Side-chain substitutions in a minibinder against leucyl/phenylalanyl-tRNA--protein transferase

The target was bacterial leucyl/phenylalanyl-tRNA--protein transferase, an enzyme that marks proteins for degradation by adding leucine or phenylalanine to their amino termini. The site combined hydrophobic side chains on several strands with the surrounding loops, including the target's own amino-terminal segment.

Target sequence: MPLTWLDPRNDDQPFPAPSHALTEPDGLLAAGGNLSPRRLLHAYRQGIFPWYSDGQPILWWSPNPRLVLFPEGINISRSLRKTLRNGPFTVTADAAFETVISACAAPRGPDEGTWITPEMRRAYCRLHRLGHAHSIETWQNGQLVGGLYGVAVGRVFYGESMFSGTSNASKVALAALAIQLRRWHFAVIDCQVRTDHLLSLGAVDIPRETFLQLLNRYCPLPGREGSWRLDDDWLIDLILTPPP

Starting binder, 93 residues: MLLKIKRVGNKYYLKLIDGDDVKEATYPAEFPPSDDPLEKAQIMLVGGVLAHMKFGPKILDAAVIFDYMGEIQTFESLKDFFKYVEDELFKHQ

This is the structural model for those sequences.
Amino acid sequence: MPLTWLDPRNDDQPFPAPSHALTEPDGLLAAGGNLSPRRLLHAYRQGIFPWYSDGQPILWWSPNPRLVLFPEGINISRSLRKTLRNGPFTVTADAAFETVISACAAPRGPDEGTWITPEMRRAYCRLHRLGHAHSIETWQNGQLVGGLYGVAVGRVFYGESMFSGTSNASKVALAALAIQLRRWHFAVIDCQVRTDHLLSLGAVDIPRETFLQLLNRYCPLPGREGSWRLDDDWLIDLILTPPP
Amino acid sequence: MLLKIKRVGNKYYLKLIDGDDVKEATYPAEFPPSDDPLEKAQIMLVGGVLAHMKFGPKILDAAVIFDYMGEIQTFESLKDFFKYVEDELFKHQ
Repeated sequence: MPLTWLDPRNDDQPFPAPSHALTEPDGLLAAGGNLSPRRLLHAYRQGIFPWYSDGQPILWWSPNPRLVLFPEGINISRSLRKTLRNGPFTVTADAAFETVISACAAPRGPDEGTWITPEMRRAYCRLHRLGHAHSIETWQNGQLVGGLYGVAVGRVFYGESMFSGTSNASKVALAALAIQLRRWHFAVIDCQVRTDHLLSLGAVDIPRETFLQLLNRYCPLPGREGSWRLDDDWLIDLILTPPP
Repeated sequence: MLLKIKRVGNKYYLKLIDGDDVKEATYPAEFPPSDDPLEKAQIMLVGGVLAHMKFGPKILDAAVIFDYMGEIQTFESLKDFFKYVEDELFKHQ
């Protein structure tokens, strides 16, 4: 089963079917291509995402199982609920996309690389300007202290990365995202690969085939076009949803 | 720092040597060995990705020995290894 090489000059070359992805490393499907908006959106619609380090070719992935968070399934703990109601944070959408992705791309130490290359940052900033990529910002005292970004296609949101500069700041952003996406009738938040952090927040593994069926159903539906803004009263859903 | 990537039969054997510190890993291979240049480049790509995921991004500057069924290729860095692989994939597509 060959690993497809994508021509960087052809935005329309089809991806191989996700069922052709390797099991080790899990989900590696193709290499090469480019990060044009057309290529990226074609990938997302098919359950495929780019993930690579500077110095590697572009690598394309579709892991099995797929980690997802259903908006209604988010686990907002008692302490997070208290932080949301009474804490020092305010939350916005699409107010500082470039700052959020740059914070997510920052190396964790002086000798560590990053999985978000300068080329990827430029590509997602371009998607943001086109209305396809969005950010959620967590602010404290006028400073950005956490956030997340991702891509929206129809009623599906693909979570790319998040950062937390202060305890709980990324969880605050994810809770606000889930609440707002539930209101907008989004079907699923794609988390891509398993992490204990996202599991604690209610993410679950589903078979890749099930994930692809969700995409087929929900990516063609009208989404939320243009710049995003959280509803002024998004926190009221927290009051109406008792802790688990 | 020296990265050894060895492909023999149905397995990849990885070894990272950094002074006296030695780390190893073994992974199954999903492609059979092949003399076809495109398939060999695909095998090399997978081996490099496995090593990078296992040992982390610091190894991008490590010297590389790629042992393919006893045939040895060397690279000054893992970046040069990936560049070679990219060129071979493009050339033989």

Nothing was measured in the laboratory; all structures and effects on binding were computed predictions.

In the starting model, the binder's first helix lay across target Leu3, Leu22, Pro25, Pro57, Leu59 and Trp61. A binder loop met target residues 22 to 24, and the third helix reached target Trp5. Each variant made one substitution in the best design so far and was compared with it; only improvements were carried forward.

For this binder, changing Val49 to His in the first helix was predicted to hinder binding severely. Valine had rested against target Leu59 and Trp61, whereas the histidine variant could not be placed reliably on the target. A larger, more polar side chain probably suited this hydrophobic patch poorly.

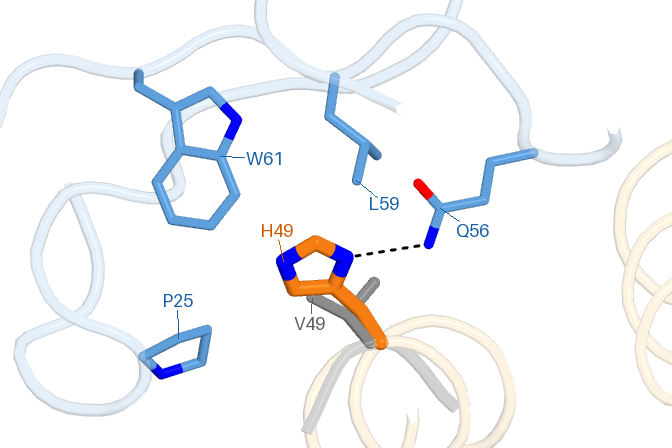
Binder Val49 (gray) to His (orange), with target Pro25, Gln56, Leu59 and Trp61 in blue. In every panel, a dashed line is a polar contact in that particular model; a bond that most other predictions lack is treated as absent in the text.

The sequence containing Phe31 to Ser bound with about the same predicted tightness. From its loop, phenylalanine had touched target Met1, Pro2, Leu3 and Leu22. Serine made no lasting contact, and binder Gln93 lost its hydrogen bond to the backbone of target Trp5. Despite its many neighbors, the ring apparently brought little net benefit.

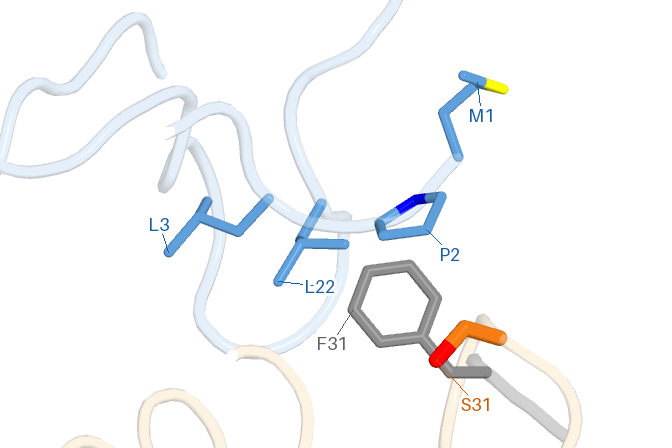
Binder Phe31 to Ser, with target Met1, Pro2, Leu3 and Leu22.

Computed affinity following Glu30 to Leu, in the same loop, turned out lower. Glutamate had formed hydrogen bonds to target Thr23 and to the backbone of Thr23 and Glu24. Leucine kept the contact with target Leu22 and touched Glu24, but its side chain cannot form hydrogen bonds, which likely explained the decline.

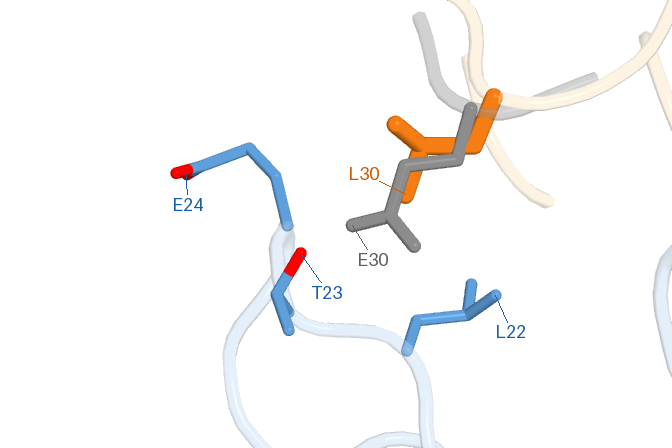
Binder Glu30 to Leu, with target Leu22, Thr23 and Glu24.

The Phe90 to Leu variant showed essentially unchanged binding in the model. On the third helix, phenylalanine had only grazed target Trp5 and Pro8, and leucine grazed Trp5 alone. There seemed to be little contact to lose at this stage.

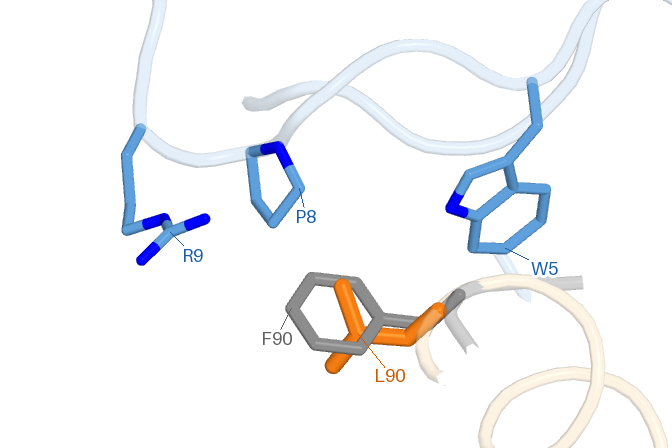
Binder Phe90 to Leu, with target Trp5, Pro8 and Arg9.

With Glu86 changed to Met, also on the third helix, predicted binding was largely unaffected. Both side chains lay against target Trp5, and methionine reached target Pro57 as well. Trading a charge for added nonpolar contact brought no evident gain, so the starting sequence remained the best design so far.

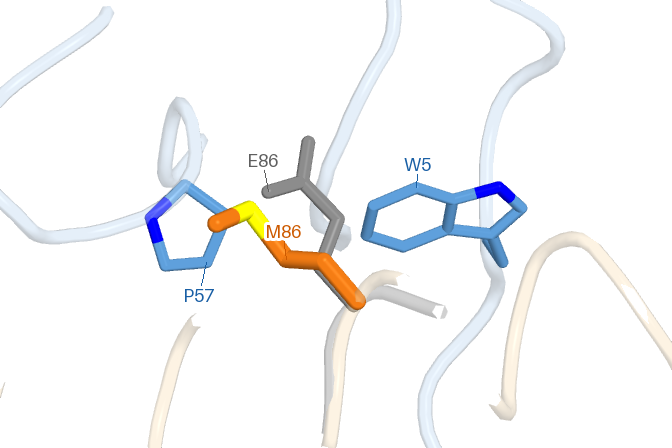
Binder Glu86 to Met, with target Trp5 and Pro57.

Leu38 to Phe, in the first helix, was predicted to make the binder superior to the best design so far. Leucine had made no consistent contact, whereas phenylalanine reached target Trp5. Packing between the aromatic side chains plausibly outweighed the loss of the hydrogen bond from binder Gln93 to the Trp5 backbone. Phe38 was carried forward.

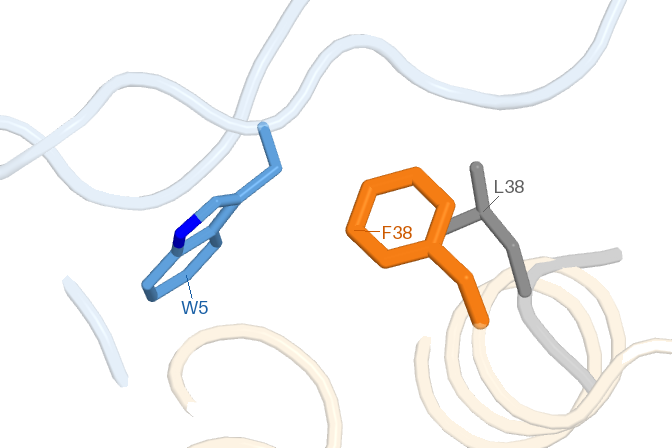
Binder Leu38 to Phe, with target Trp5.

Farther along that helix, Leu50 to Phe hindered modelled binding. Either residue touched target Glu24 and Pro25, and binder Val49 even gained a contact with target Leu28. The contacts did not explain the decline, although a bulky ring may have fitted less comfortably against this target loop.

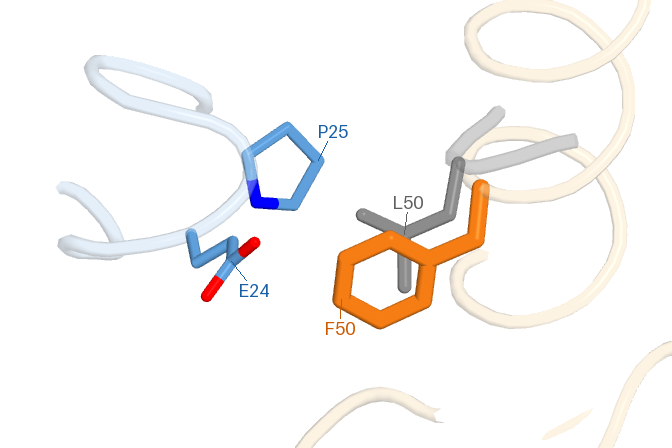
Binder Leu50 to Phe, with target Glu24 and Pro25.

The sequence containing Phe31 to Leu was predicted to bind more tightly. Phenylalanine had by now been touching target Met1, Pro2 and Leu22; leucine touched only Pro2, while binder Gln42 regained packing against target Leu3. Since serine had been neutral earlier, a medium-sized side chain perhaps preserved useful hydrophobic contact while letting its neighbors settle. Leu31 was kept.

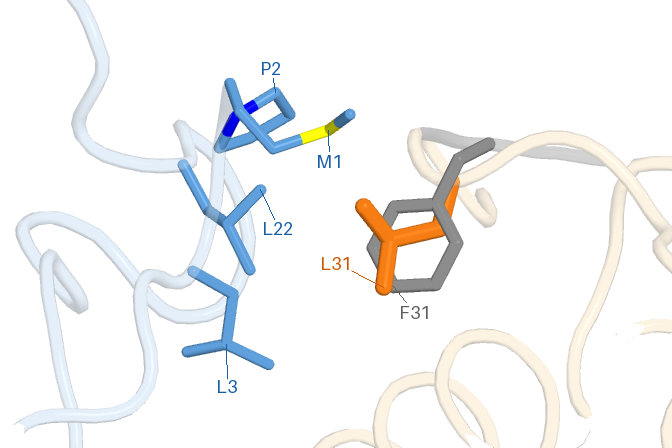
Binder Phe31 to Leu, with target Met1, Pro2, Leu3 and Leu22.

Predicted affinity following Gln42 to Lys, in the first helix, turned out higher. Like glutamine, lysine lay against target Leu3 and hydrogen-bonded to its backbone. Elsewhere, binder Leu31 reached target Leu3 and binder Gln93 reached target Asp7, while binder Phe82 left target Gly55. A charged amino group may have been a better partner for a backbone carbonyl, though the unchanged local contacts could not establish this. Lys42 joined Leu31 and Phe38 in the best design so far.

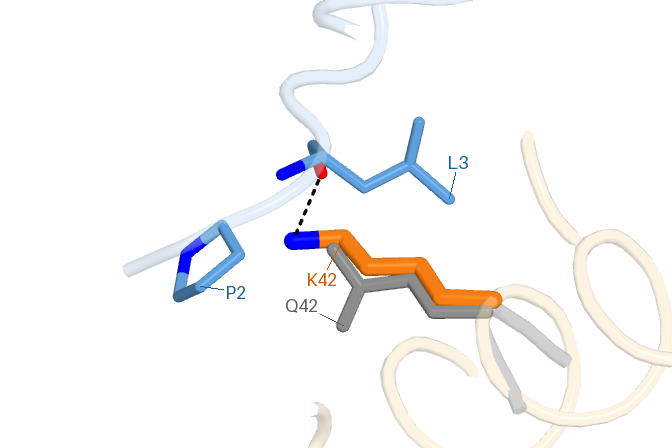
Binder Gln42 to Lys, with target Pro2 and Leu3.

The Phe90 to Tyr variant showed about the same computed binding. In this background phenylalanine already rested on target Pro8 and Arg9. Tyrosine kept those contacts and added a hydrogen bond to Arg9. Such a bond competes with bonds to water, which may be why it brought no clear gain.

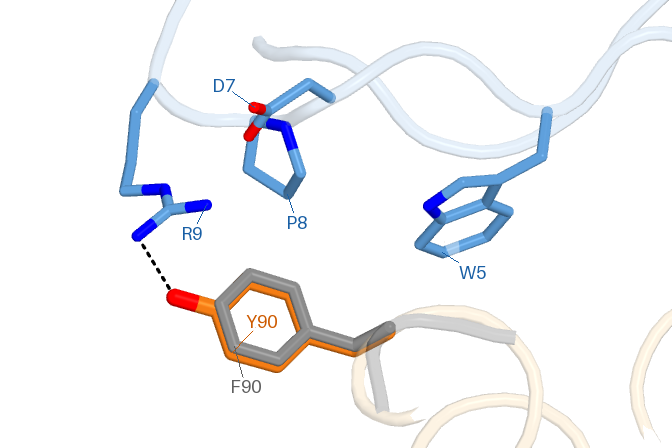
Binder Phe90 to Tyr, with target Trp5, Asp7, Pro8 and Arg9.

With Leu60 changed to Phe in the second helix, modelled binding was practically unaffected. Leucine had just brushed target Asp54, while phenylalanine settled against target Ser53 and Gln56. These polar loop residues probably offered the ring little hydrophobic surface to bury.

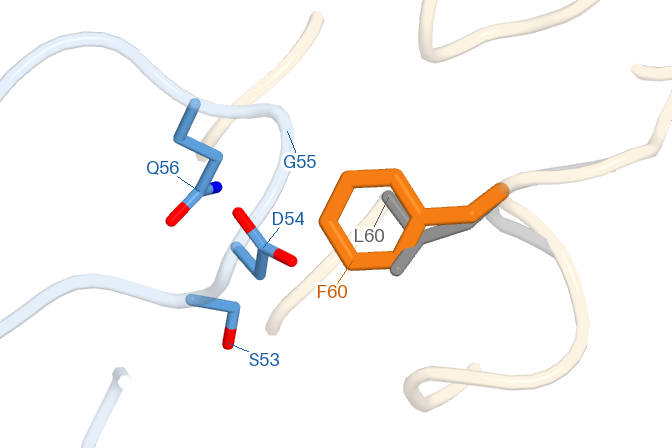
Binder Leu60 to Phe, with target Ser53, Asp54, Gly55 and Gln56.

Phe38 to Tyr left predicted binding on par with the best design so far. Tyrosine preserved the contact with target Trp5 and added a hydrogen bond to its backbone. Binder Gln93 gained a hydrogen bond to target Asp7, but binder Leu31 lost touch with target Leu3. The shared ring appeared to matter more than the hydroxyl, and Phe38 stayed.

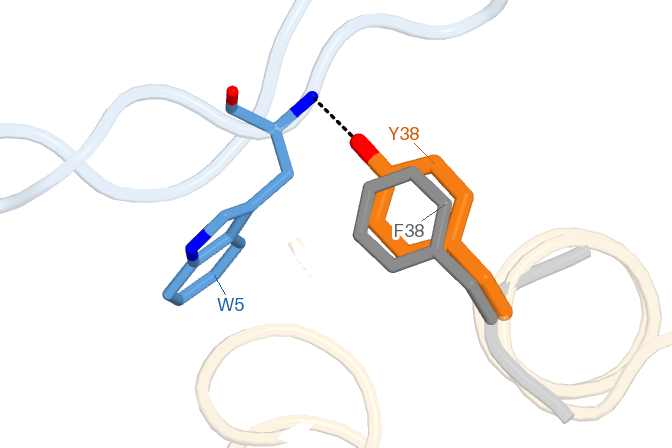
Binder Phe38 to Tyr, with target Trp5.

For this binder, Leu45 to Val in the first helix was predicted to hinder binding greatly. Leucine had reached target Pro57 and Leu59, but the shorter valine met only target Leu3. Binder Leu31 also lost that Leu3 contact, and binder Gln93 lost a hydrogen bond to target Trp5, although binder Phe82 regained target Gly55. Valine probably left a hydrophobic space unfilled, and its branching near the backbone is also less favorable in a helix.

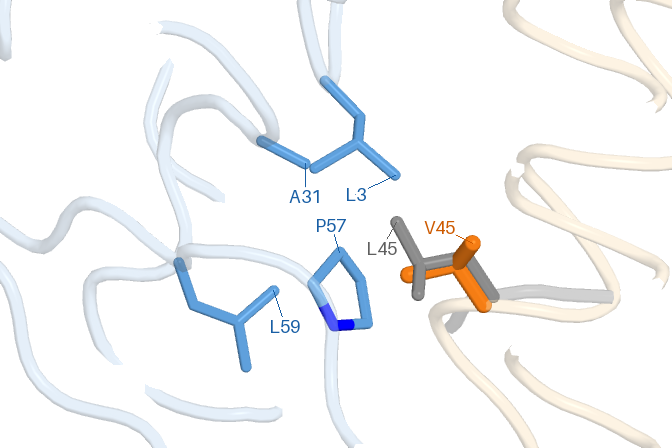
Binder Leu45 to Val, with target Leu3, Ala31, Pro57 and Leu59.

The sequence containing Leu50 to Ile bound about as tightly in the model. Isoleucine kept the contact with target Pro25 and gave up Glu24, while binder Phe82 picked up target Gly55. Together with the phenylalanine result, this suggested that the position tolerated a change in branching more readily than added bulk.

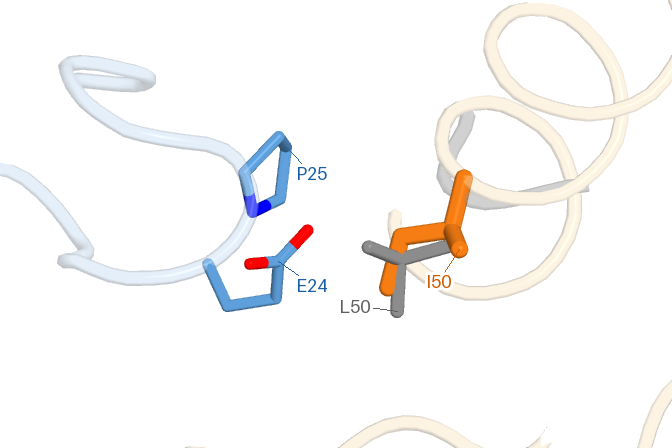
Binder Leu50 to Ile, with target Glu24 and Pro25.

Expected affinity following Lys42 to Ile turned out far lower. Isoleucine still touched target Leu3 but could not supply the hydrogen bond to its backbone that both glutamine and lysine had made. Binder Leu31, Leu45 and Glu86 also lost contact with target Leu3, Leu59 and Pro57, respectively. That bond may therefore have helped seat the surrounding interface.

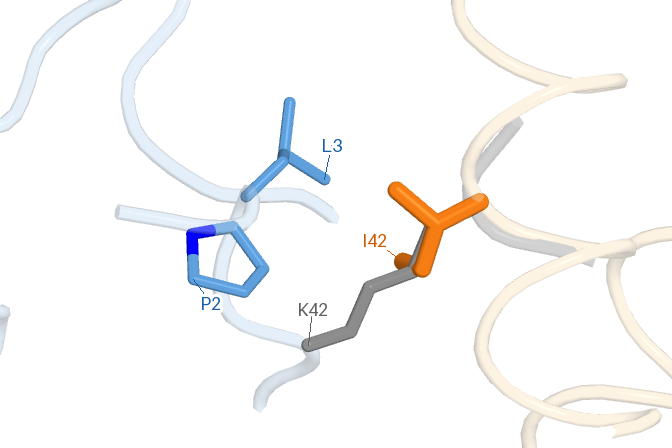
Binder Lys42 to Ile, with target Pro2 and Leu3.

The Phe38 to Trp variant showed poorer predicted binding. Although larger, tryptophan only skimmed target Trp5, where phenylalanine had made steady contact, and binder Leu31 drew away from target Leu3. The space seemed to suit the single ring of phenylalanine or tyrosine better than a fused pair.

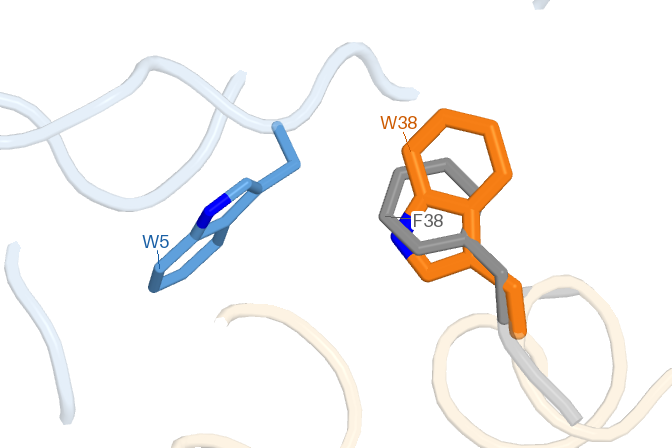
Binder Phe38 to Trp, with target Trp5.

With binder Pro57 changed to Arg in the second helix, computed binding was little affected. Arginine retained proline's contact with target Gly113 and hydrogen-bonded to the backbone of target Thr114. Binder His52 gained a hydrogen bond to target Gln56, and binder Phe82 touched target Gly55. The cost of ordering and desolvating a long charged side chain may have offset these additions, and proline stayed.

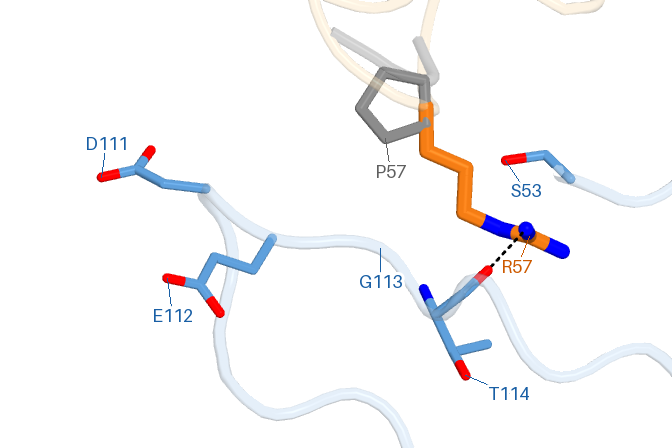
Binder Pro57 to Arg, with target Ser53, Asp111, Glu112, Gly113 and Thr114.

The best design overall combined Phe31 to Leu, Leu38 to Phe and Gln42 to Lys. It was predicted to bind far better than the start, and its interface was modelled with confidence.

Final binder sequence: MLLKIKRVGNKYYLKLIDGDDVKEATYPAELPPSDDPFEKAKIMLVGGVLAHMKFGPKILDAAVIFDYMGEIQTFESLKDFFKYVEDELFKHQ

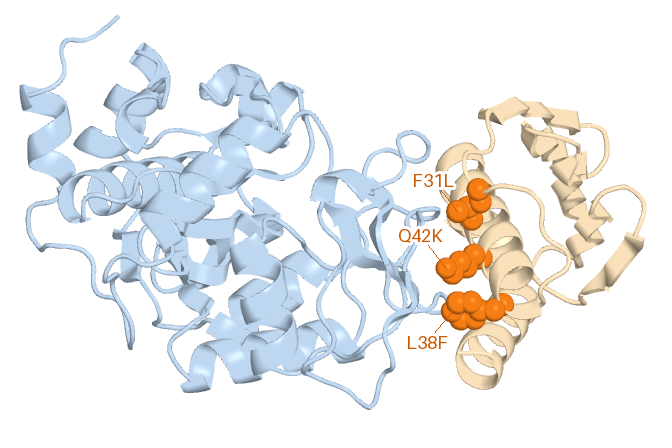
The whole final complex, with the target in pale blue, the binder in pale orange and the side chains that differ from the start as orange spheres.

Against this target, the predictions favored an interface carried mainly by the binder's first helix. Its preferred side chains were a single aromatic ring at position 38 against target Trp5, a hydrogen-bond donor at 42 (preferably lysine) for the backbone of target Leu3, and a leucine at 45 to reach target Pro57 and Leu59. Farther along, they favored a small hydrophobic residue at 49 against target Leu59 and Trp61, and leucine or isoleucine at 50 beside target Pro25. In the preceding binder loop, they favored glutamate at 30 to hydrogen-bond with target Thr23 and Glu24, and leucine at 31 beside target Pro2 and Leu3.

The predictions disfavored nonpolar replacements at binder positions 30 and 42, a shorter side chain at 45, histidine at 49, and oversized rings such as tryptophan at 38 or phenylalanine at 50. Extra contacts from binder positions 57, 60, 86 and 90 made little predicted difference.